# Designing a minibinder against a DAGKc domain-containing protein

A leucine on a loop, right beside a pair of arginines, marks this site on a DAGKc domain-containing protein from Actinomycetes. All structures and binding effects described here are computed, not measured.

Target sequence: MRGIVLACGNTQSPLITDGDGFEVRRVSERPGKAEVDPLLADLGDRRLVVVGTDGDLNAVALRLLRTERLTEVVVGYVPVSPKSQVAELWGLPTDLGRALDLARTGDADRVPLVRDDVGGVLVGLGSLGPVRGVGYCDDTVVLRGPASRLEVTPDPDGGAGLVVRVVQRRLLGRKTTTTTGRAFQLGCVPAHVESDGHAHPRPMSKWTWYRHTEDLRLVRGMR

Starting binder: MLTPRERVIKMGLSYGFTEEEAEFVYEMAMNDVDNDEKKVDEFAKLIFEKYPDKLYEELKYFLGQ

Modelled complex:
């Protein structure tokens, strides 16, 4: 299998080098249209390996969505942080050498891709907290009142497409609830949204995450 | 006939809280009793009578962002 390794931001390692049929291309953190789209246009049937943060993978997935290449391009992910929420969600190695080996040679699975209603995507962890409002997962009310955190991920088991986790403080202890569905909708006292480690620039009084109709082809291992 | 929310608000006003404070207690109590409206009045009363400092701490946390 041959491909391109996108080394995002200031990623440095002797393991990230041309070889084994892979060419290394260095791009900025959270690379945009100008850096990604030409690579996708020339990619052919080659694999794309993203080395970087969850936000870097988010940016690349967004370009795959916008250029209609989700169904065609196999994506490997090599997290630079052992705390990657994408790596935790999908069971990816965080050791650089093992992550590179998997990303270059492993089989891809189809995994849900989540979108928001402000033109972005979610590949790992979306969150708000503290937050006060009304939230729905499909037709189920999952929040009415305060929560210390709301978390949304793509569903690691596929299913309906996403998972909503609500963490609420109680007088005695805390309550965590988990709901699966295709869409999460929130109306709230203005709150700050974070997607894949990147904060949305404005507080929001409403927000939606929903499963996109096409999956991401993410390398997770041998079939 | 009063809704569970209206009952808790009326209770909070009788204890000298504002309507906004009493509404927040309703939300806290409903969360604590897992939306069991048969339990909400007793739990709200506990907050108003015994835990006003916790109410103000939670208000500051959730409304001060």
């Amino acid at each position: 299998m041959r491909g391109i390794v996108l080394a995002c931001g200031n990623t440095q390692s002797p393991l990230i080098t041309d070889g084994d049929g892979f060419e290394v291309r260095r791009v900025s953190e959270r690379p945009g249209k100008a850096e990604v789209d030409p690579l996708l246009a020339d990619l052919g049937d080659r694999r794309l390996v993203v080395v970087g943060t969850d936000g870097d993978l988010n940016a690349v997935a967004l370009r795959l969505l916008r250029t209609e290449r989700l169904t065609e391009v196999v994506v490997g992910y090599v997290p630079v942080s052992p705390k990657s929420q994408v790596a935790e969600l999908w069971g990816l190695p965080t050791d650089l050498g093992r992550a590179l080996d998997l990303a270059r040679t492993g089989d891809a699975d189809r995994v849900p891709l989540v979108r928001d209603d402000v033109g972005g995507v979610l590949v790992g962890l979306g969150s708000l907290g503290p937050v006060r409002g009304v939230g729905y997962c499909d037709d189920t009310v999952v929040l009415r009142g305060p929560a210390s955190r709301l978390e949304v991920t793509p569903d690691p088991d596929g299913g309906a497409g996403l998972v909503v986790r609500v963490v609420q403080r109680r007088l005695l202890g805390r309550k965590t609830t988990t709901t699966t569905g295709r869409a999460f909708q929130l109306g709230c006292v203005p709150a700050h949204v974070e997607s894949d480690g990147h904060a949305h620039p404005r507080p929001m009084s409403k927000w939606t995450w929903y499963r996109h109709t096409e999956d991401l082809r993410l390398v997770r291992g041998m079939r | 006939m009063l809704t569970p929310r209206e009952r808790v608000i009326k209770m909070g006003l009788s204890y000298g809280f504002t309507e906004e404070e009493a509404e927040f207690v309703y939300e806290m109590a409903m969360n604590d009793v897992d939306n069991d409206e048969k339990k909400v009045d007793e739990f709200a009363k506990l907050i108003f009578e015994k835990y006003p400092d916790k109410l103000y701490e939670e208000l500051k946390y959730f409304l001060g962002q």

The helical binder has 65 residues, so every residue numbered above 100 belongs to the target. Binder residues D32, F43 and Y51 surround that leucine, L171, while F24, Y61 and F62 cover a patch around P130 and P146. The acids E27, D34 and E58 pair with positive target side chains. This binder is the first working design.

1. What happens with F43W in helix 3, plus Y61D and F62M in helix 4? Computed binding goes down sharply. The original rings rest on L171 (F43), P130 and R169 (Y61), and P130 and P146 through S148 (F62). The variant has no reliable placement, so lost aromatic packing is only a plausible cause.

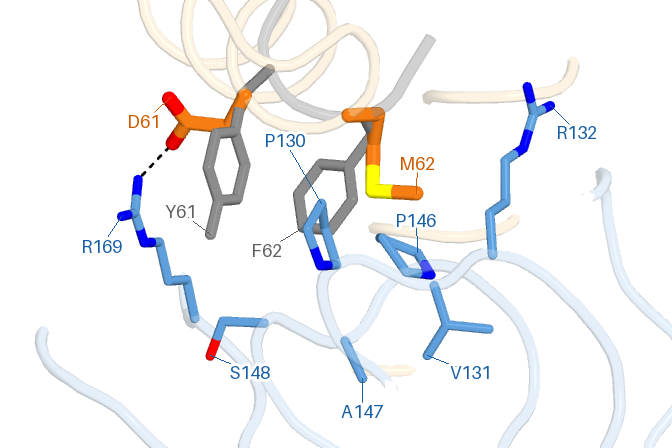
Binder substitutions F62M and Y61D near target P130, P146 and R169, with old side chains gray, new ones orange and target residues blue. Here and below, any dashes link polar atoms that lie close in one sampled model; some don't hold up in repeat predictions, and the text doesn't count them.

2. How do D32E, N35Q and F43M fare? This variant is predicted to bind more tightly and becomes the working design. In helix 2, the longer E32 still lies against R170 and L171 and hydrogen-bonds to the L171 backbone. Loop residue Q35 grazes R144, M43 only brushes L171, and the backbone of N31 gains a hydrogen bond to R170. That bond may help, but no single substitution can be credited.

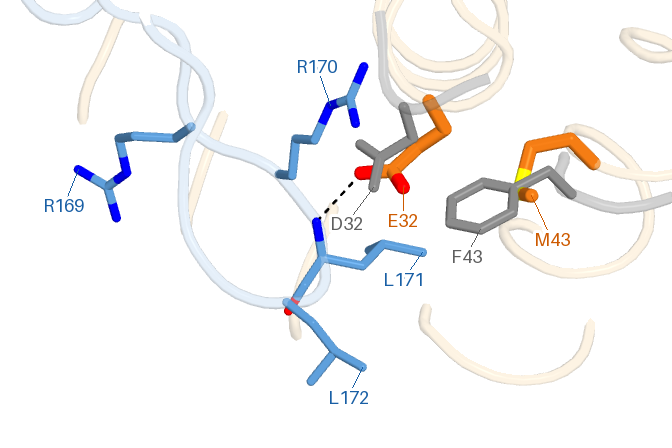
D32E and F43M beside target R170 and L171.

3. What about E27R and N31I in helix 2, with Y61W? Computed binding goes far down, and no dependable pose emerges. E27R puts a positive charge where an acid pairs with R132, while isoleucine cannot make N31's side-chain hydrogen bond to Q168. Either could be costly, as could a larger ring against P130.

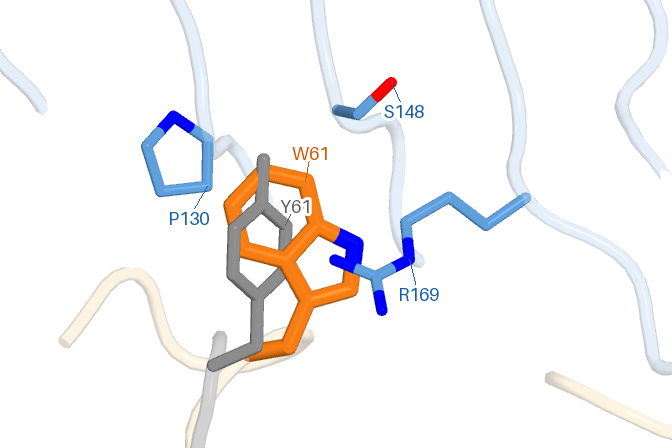
Y61W laid onto the earlier design's pose, near target P130, S148 and R169.

4. What do V33T, L55F and L63F do? The variant is predicted to bind much more weakly. V33 in helix 2 and L55 in helix 4 have no lasting target contact, and L63 only grazes R132. Those contacts do not explain why the pose becomes uncertain; the binder's own packing may be disturbed.

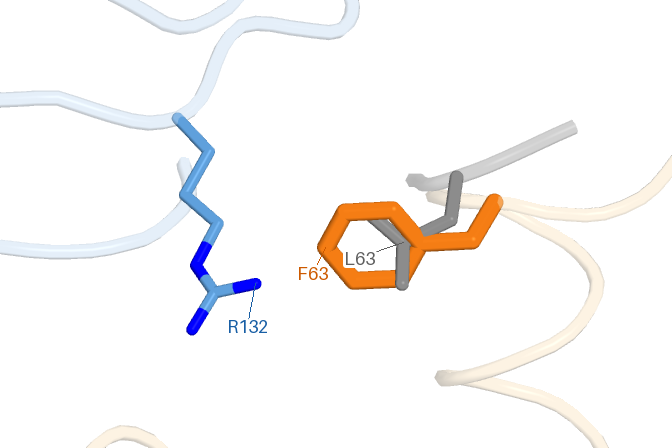
L63F beside target R132.

5. Where do F24R, D34F and E58G lead? Computed binding goes down steeply, leaving no trustworthy pose. In the working design, F24 lies on R132 and P146, loop residue D34 forms salt bridges with R170 and K175, and E58 pairs with R169. Removing those acids and adding an arginine probably suits this positive surface poorly, and glycine may loosen helix 4.

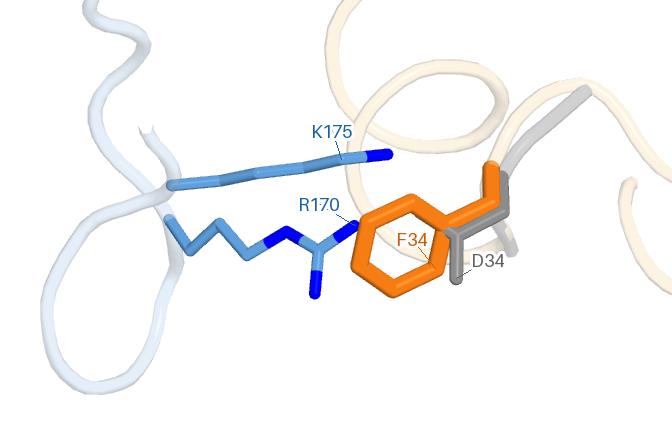
D34F overlaid on the earlier pose, near target R170 and K175.

6. How does the binder respond to E32W, E58Q and Y61R? It is predicted to bind far more weakly and cannot be placed with confidence. The acids beside R170 and R169 disappear, and the tyrosine lying against R169 becomes another arginine. Charge repulsion is a reasonable suspect, along with the added bulk at position 32.

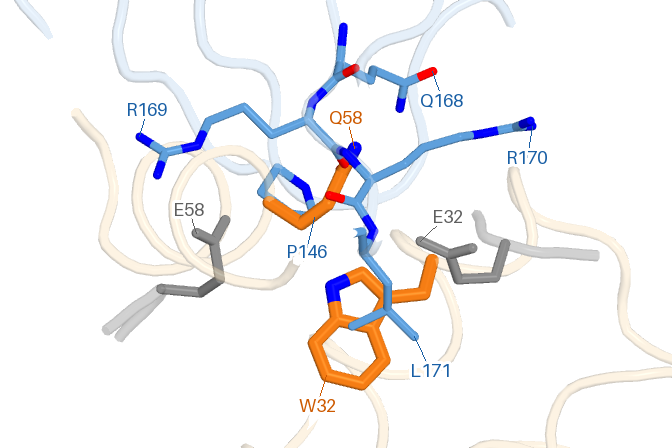
E32W and E58Q on the earlier pose, near target R169, R170 and L171.

7. What comes of E32F, Y61D and L63F? Computed binding again goes down heavily, with no clear pose. Phenylalanine offers no polar side chain to the loop around L171, and aspartate lacks Y61's broad face for P130, S148 and R169. Both are possible causes, and L63F may contribute.

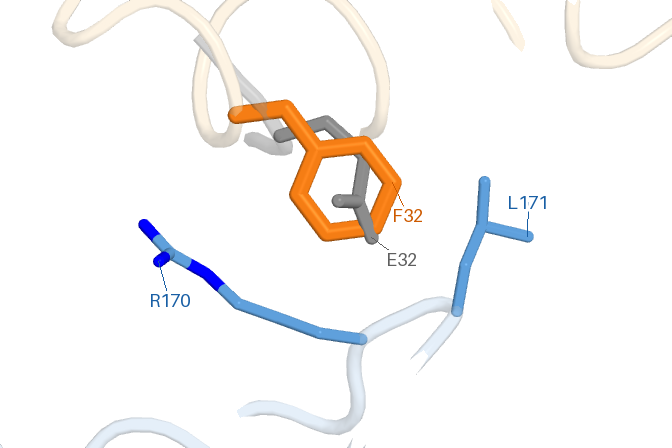
E32F on the earlier pose, beside target R170 and L171.

8. What does Y56K do alone? The variant is predicted to bind much more tightly, and K56 joins the working design. Neither tyrosine nor lysine at this helix 4 position steadily touches the target, so contacts do not explain the gain. Lysine favors helices more than tyrosine does and might stabilize the one carrying E58, Y61 and F62.

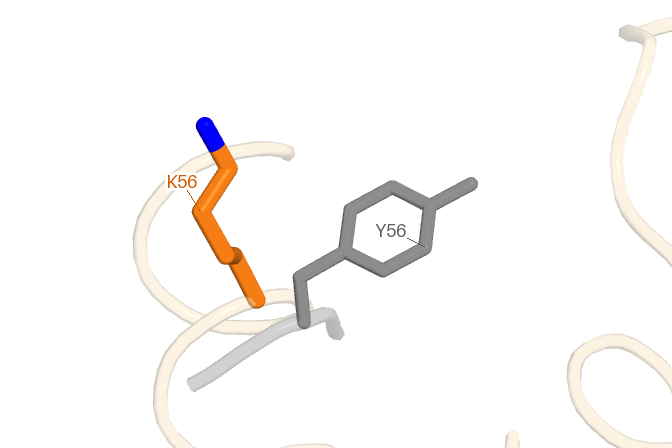
Y56K, with no target residue close enough to draw.

9. How do F24Y, E58D and Y61M compare? Computed binding goes down. Y24 retains the packing on R132 and P146, and D58 still pairs with R169, but M61 keeps only P130, losing S148 and R169. Elsewhere, I47 leaves L171, E57 loses a salt bridge to R169, and F62 trades A147 for V131 and R132. Thinner coverage of R169 may be part of the cost.

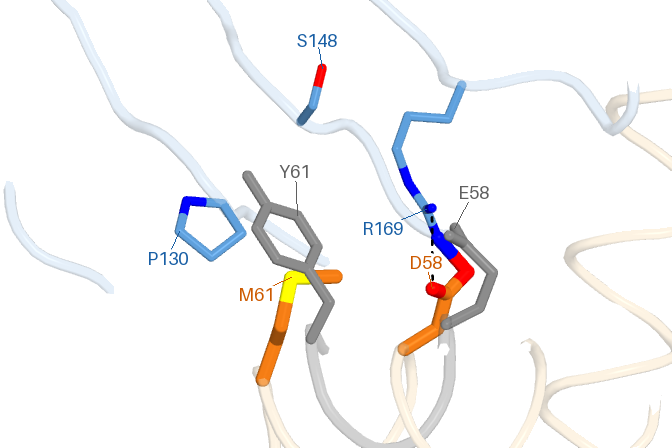
Y61M and E58D near target P130, S148 and R169.

10. What about F17Y in a loop, E21Q in helix 2 and L46I in helix 3? Computed binding goes up, and all three are carried forward. None of these positions has steady target contact before or after. Q35 now settles against R144, which suggests an indirect adjustment that cannot be traced to one substitution.

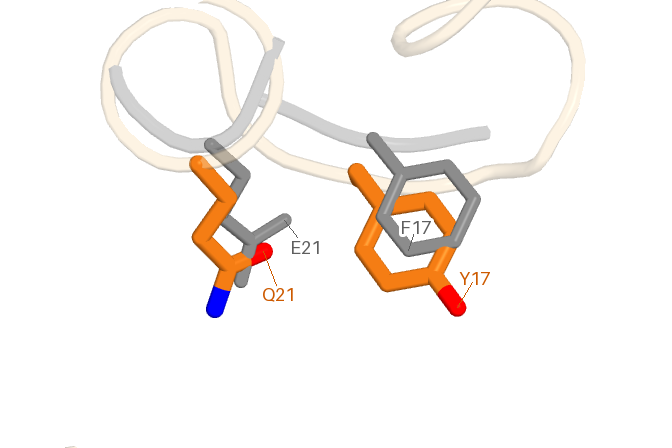
F17Y and E21Q, with no target residue near enough to show.

11. What follows from Q35R, I47R and Y61M? The variant is predicted to bind far more weakly, and its position is uncertain. Arginines replace the glutamine touching R144 and the helix 3 isoleucine touching L171. Y61M also appears in the milder loss of variant 9, so positive charge beside an arginine and a leucine may add to the damage here.

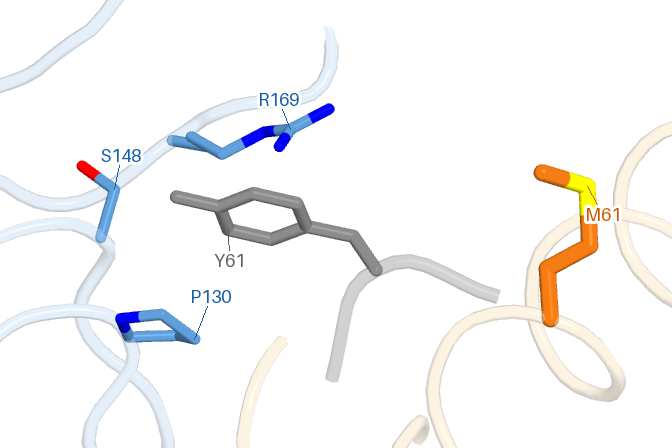
Y61M overlaid on the earlier pose, near target P130, S148 and R169.

12. What is the effect of E32W by itself? Computed binding goes down a long way. Tryptophan still lies against R170 and L171, but the hydrogen bond to the L171 backbone gives way to backbone-mediated bonds with R169 and R170. I47 also loses L171, and F62 loses R169. The bulky, uncharged ring seems to unsettle the surrounding fit.

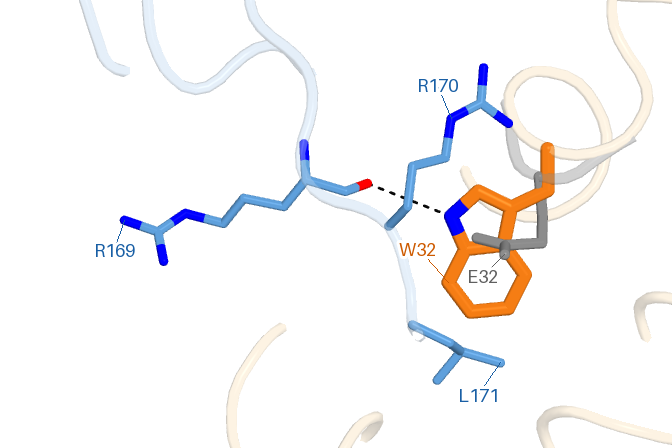
E32W beside target R169, R170 and L171.

13. How does F62L fare on its own? It is predicted to bind much more weakly. Phenylalanine spans P130, P146, A147, S148 and R169, whereas leucine holds only the prolines. Hydrophobic character alone is apparently not enough, and this patch seems to need the ring's breadth.

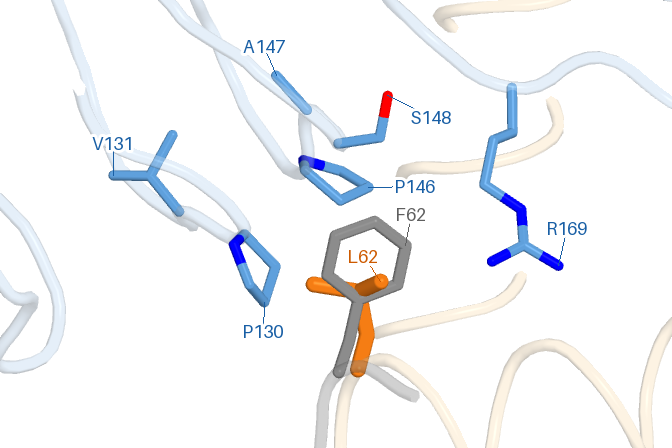
F62L among target P130, P146, A147, S148 and R169.

14. And F62R at the same position? Computed binding goes down sharply, this time without a credible pose. Arginine has length, but it puts a flexible, positive side chain where the ring meets prolines and R169. Together with F62L, this points to a preference for a broad, uncharged surface.

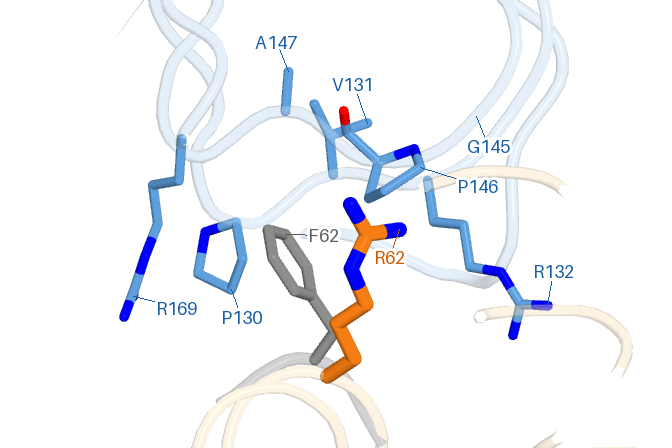
F62R on the earlier pose, near target P130, P146 and R169.

15. What do E32N, Q35N and K56Y change? The variant is predicted to bind far more weakly. N32 preserves the contacts with R170 and L171 but lacks the negative charge, the shorter N35 no longer reaches R144, and K54 loses its packing on L171. K56Y, still out of contact, reverses the large gain of variant 8 and probably shares the blame.

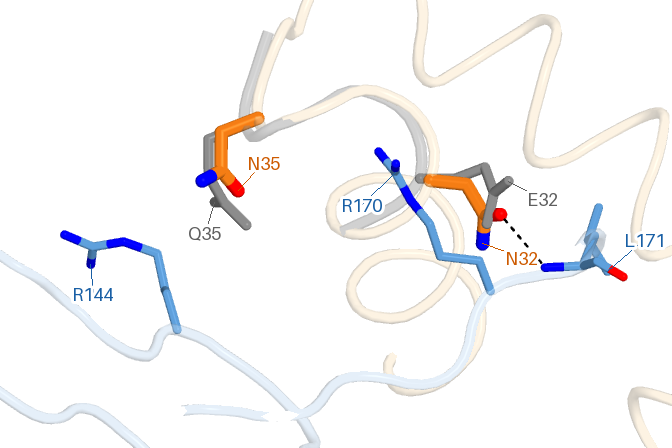
E32N and Q35N near target R144, R170 and L171.

16. What results from E27F, N31D and D34E? Computed binding goes down by a wide margin. F27 lies along R144, G145 and P146 but gives up the salt bridge to R132. D31 keeps its hydrogen bonds to Q168 and R170 while losing one to the P146 backbone, and E34 still pairs with R170 and K175. Q35 leaves R144. New packing of F62 and L63 on R132 apparently cannot offset these losses.

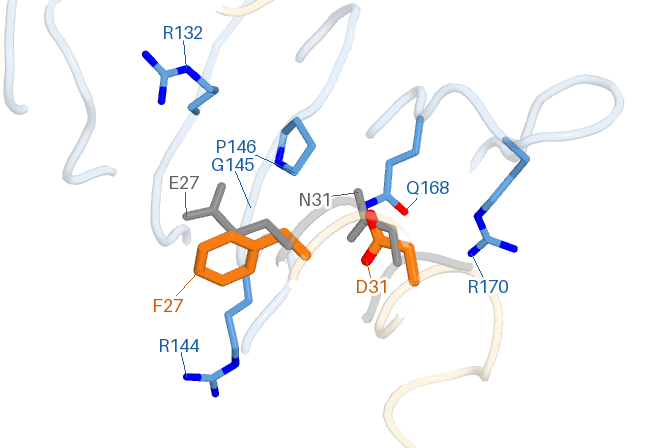
N31D and E27F near target R132, R144, P146 and Q168.

The best design overall is variant 10, which carries F17Y, E21Q, D32E, N35Q, F43M, L46I and Y56K. It has a confidently modelled interface and is predicted to bind much more tightly than the starting binder.

Final sequence: MLTPRERVIKMGLSYGYTEEQAEFVYEMAMNEVDQDEKKVDEMAKIIFEKYPDKLKEELKYFLGQ

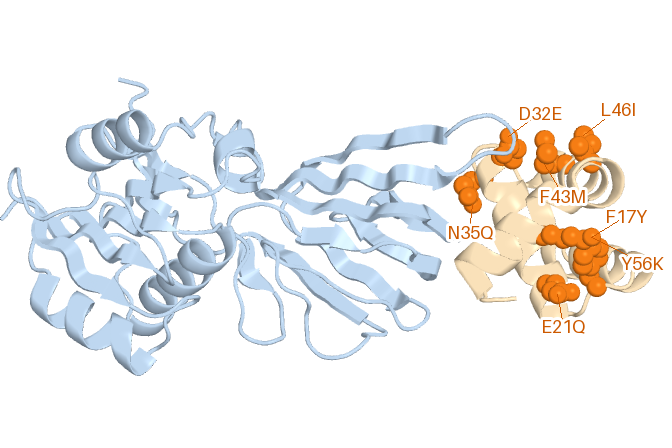
The final complex, with the target pale blue, the binder pale orange and side chains that differ from the start as orange spheres.

So what does this target want? The predictions favor aromatic rings over the proline patch: F24 on P146 and R132, Y61 on P130, S148 and R169, and F62 across both prolines. The evidence is firmest for F62, where leucine and arginine each cause a large predicted loss alone. Around L171, the favored design uses I47, Y51 and K54 for packing, with E32 hydrogen-bonding to the target backbone.

The predictions also favor acids facing the target's positive residues: E27 at R132, D34 at R170 and K175, and E58 at R169. Neutral amides complete the interface, with N31 supplying hydrogen bonds and Q35 reaching R144. These positions change only in combinations, so their individual worth is less certain.

Changes to avoid, by the same predictions, are arginines at the interface, bulky rings at position 32 and loss of the ring at position 62. Positions outside the interface deserve attention too: lysine at 56 is strongly preferred to tyrosine without any steady target contact.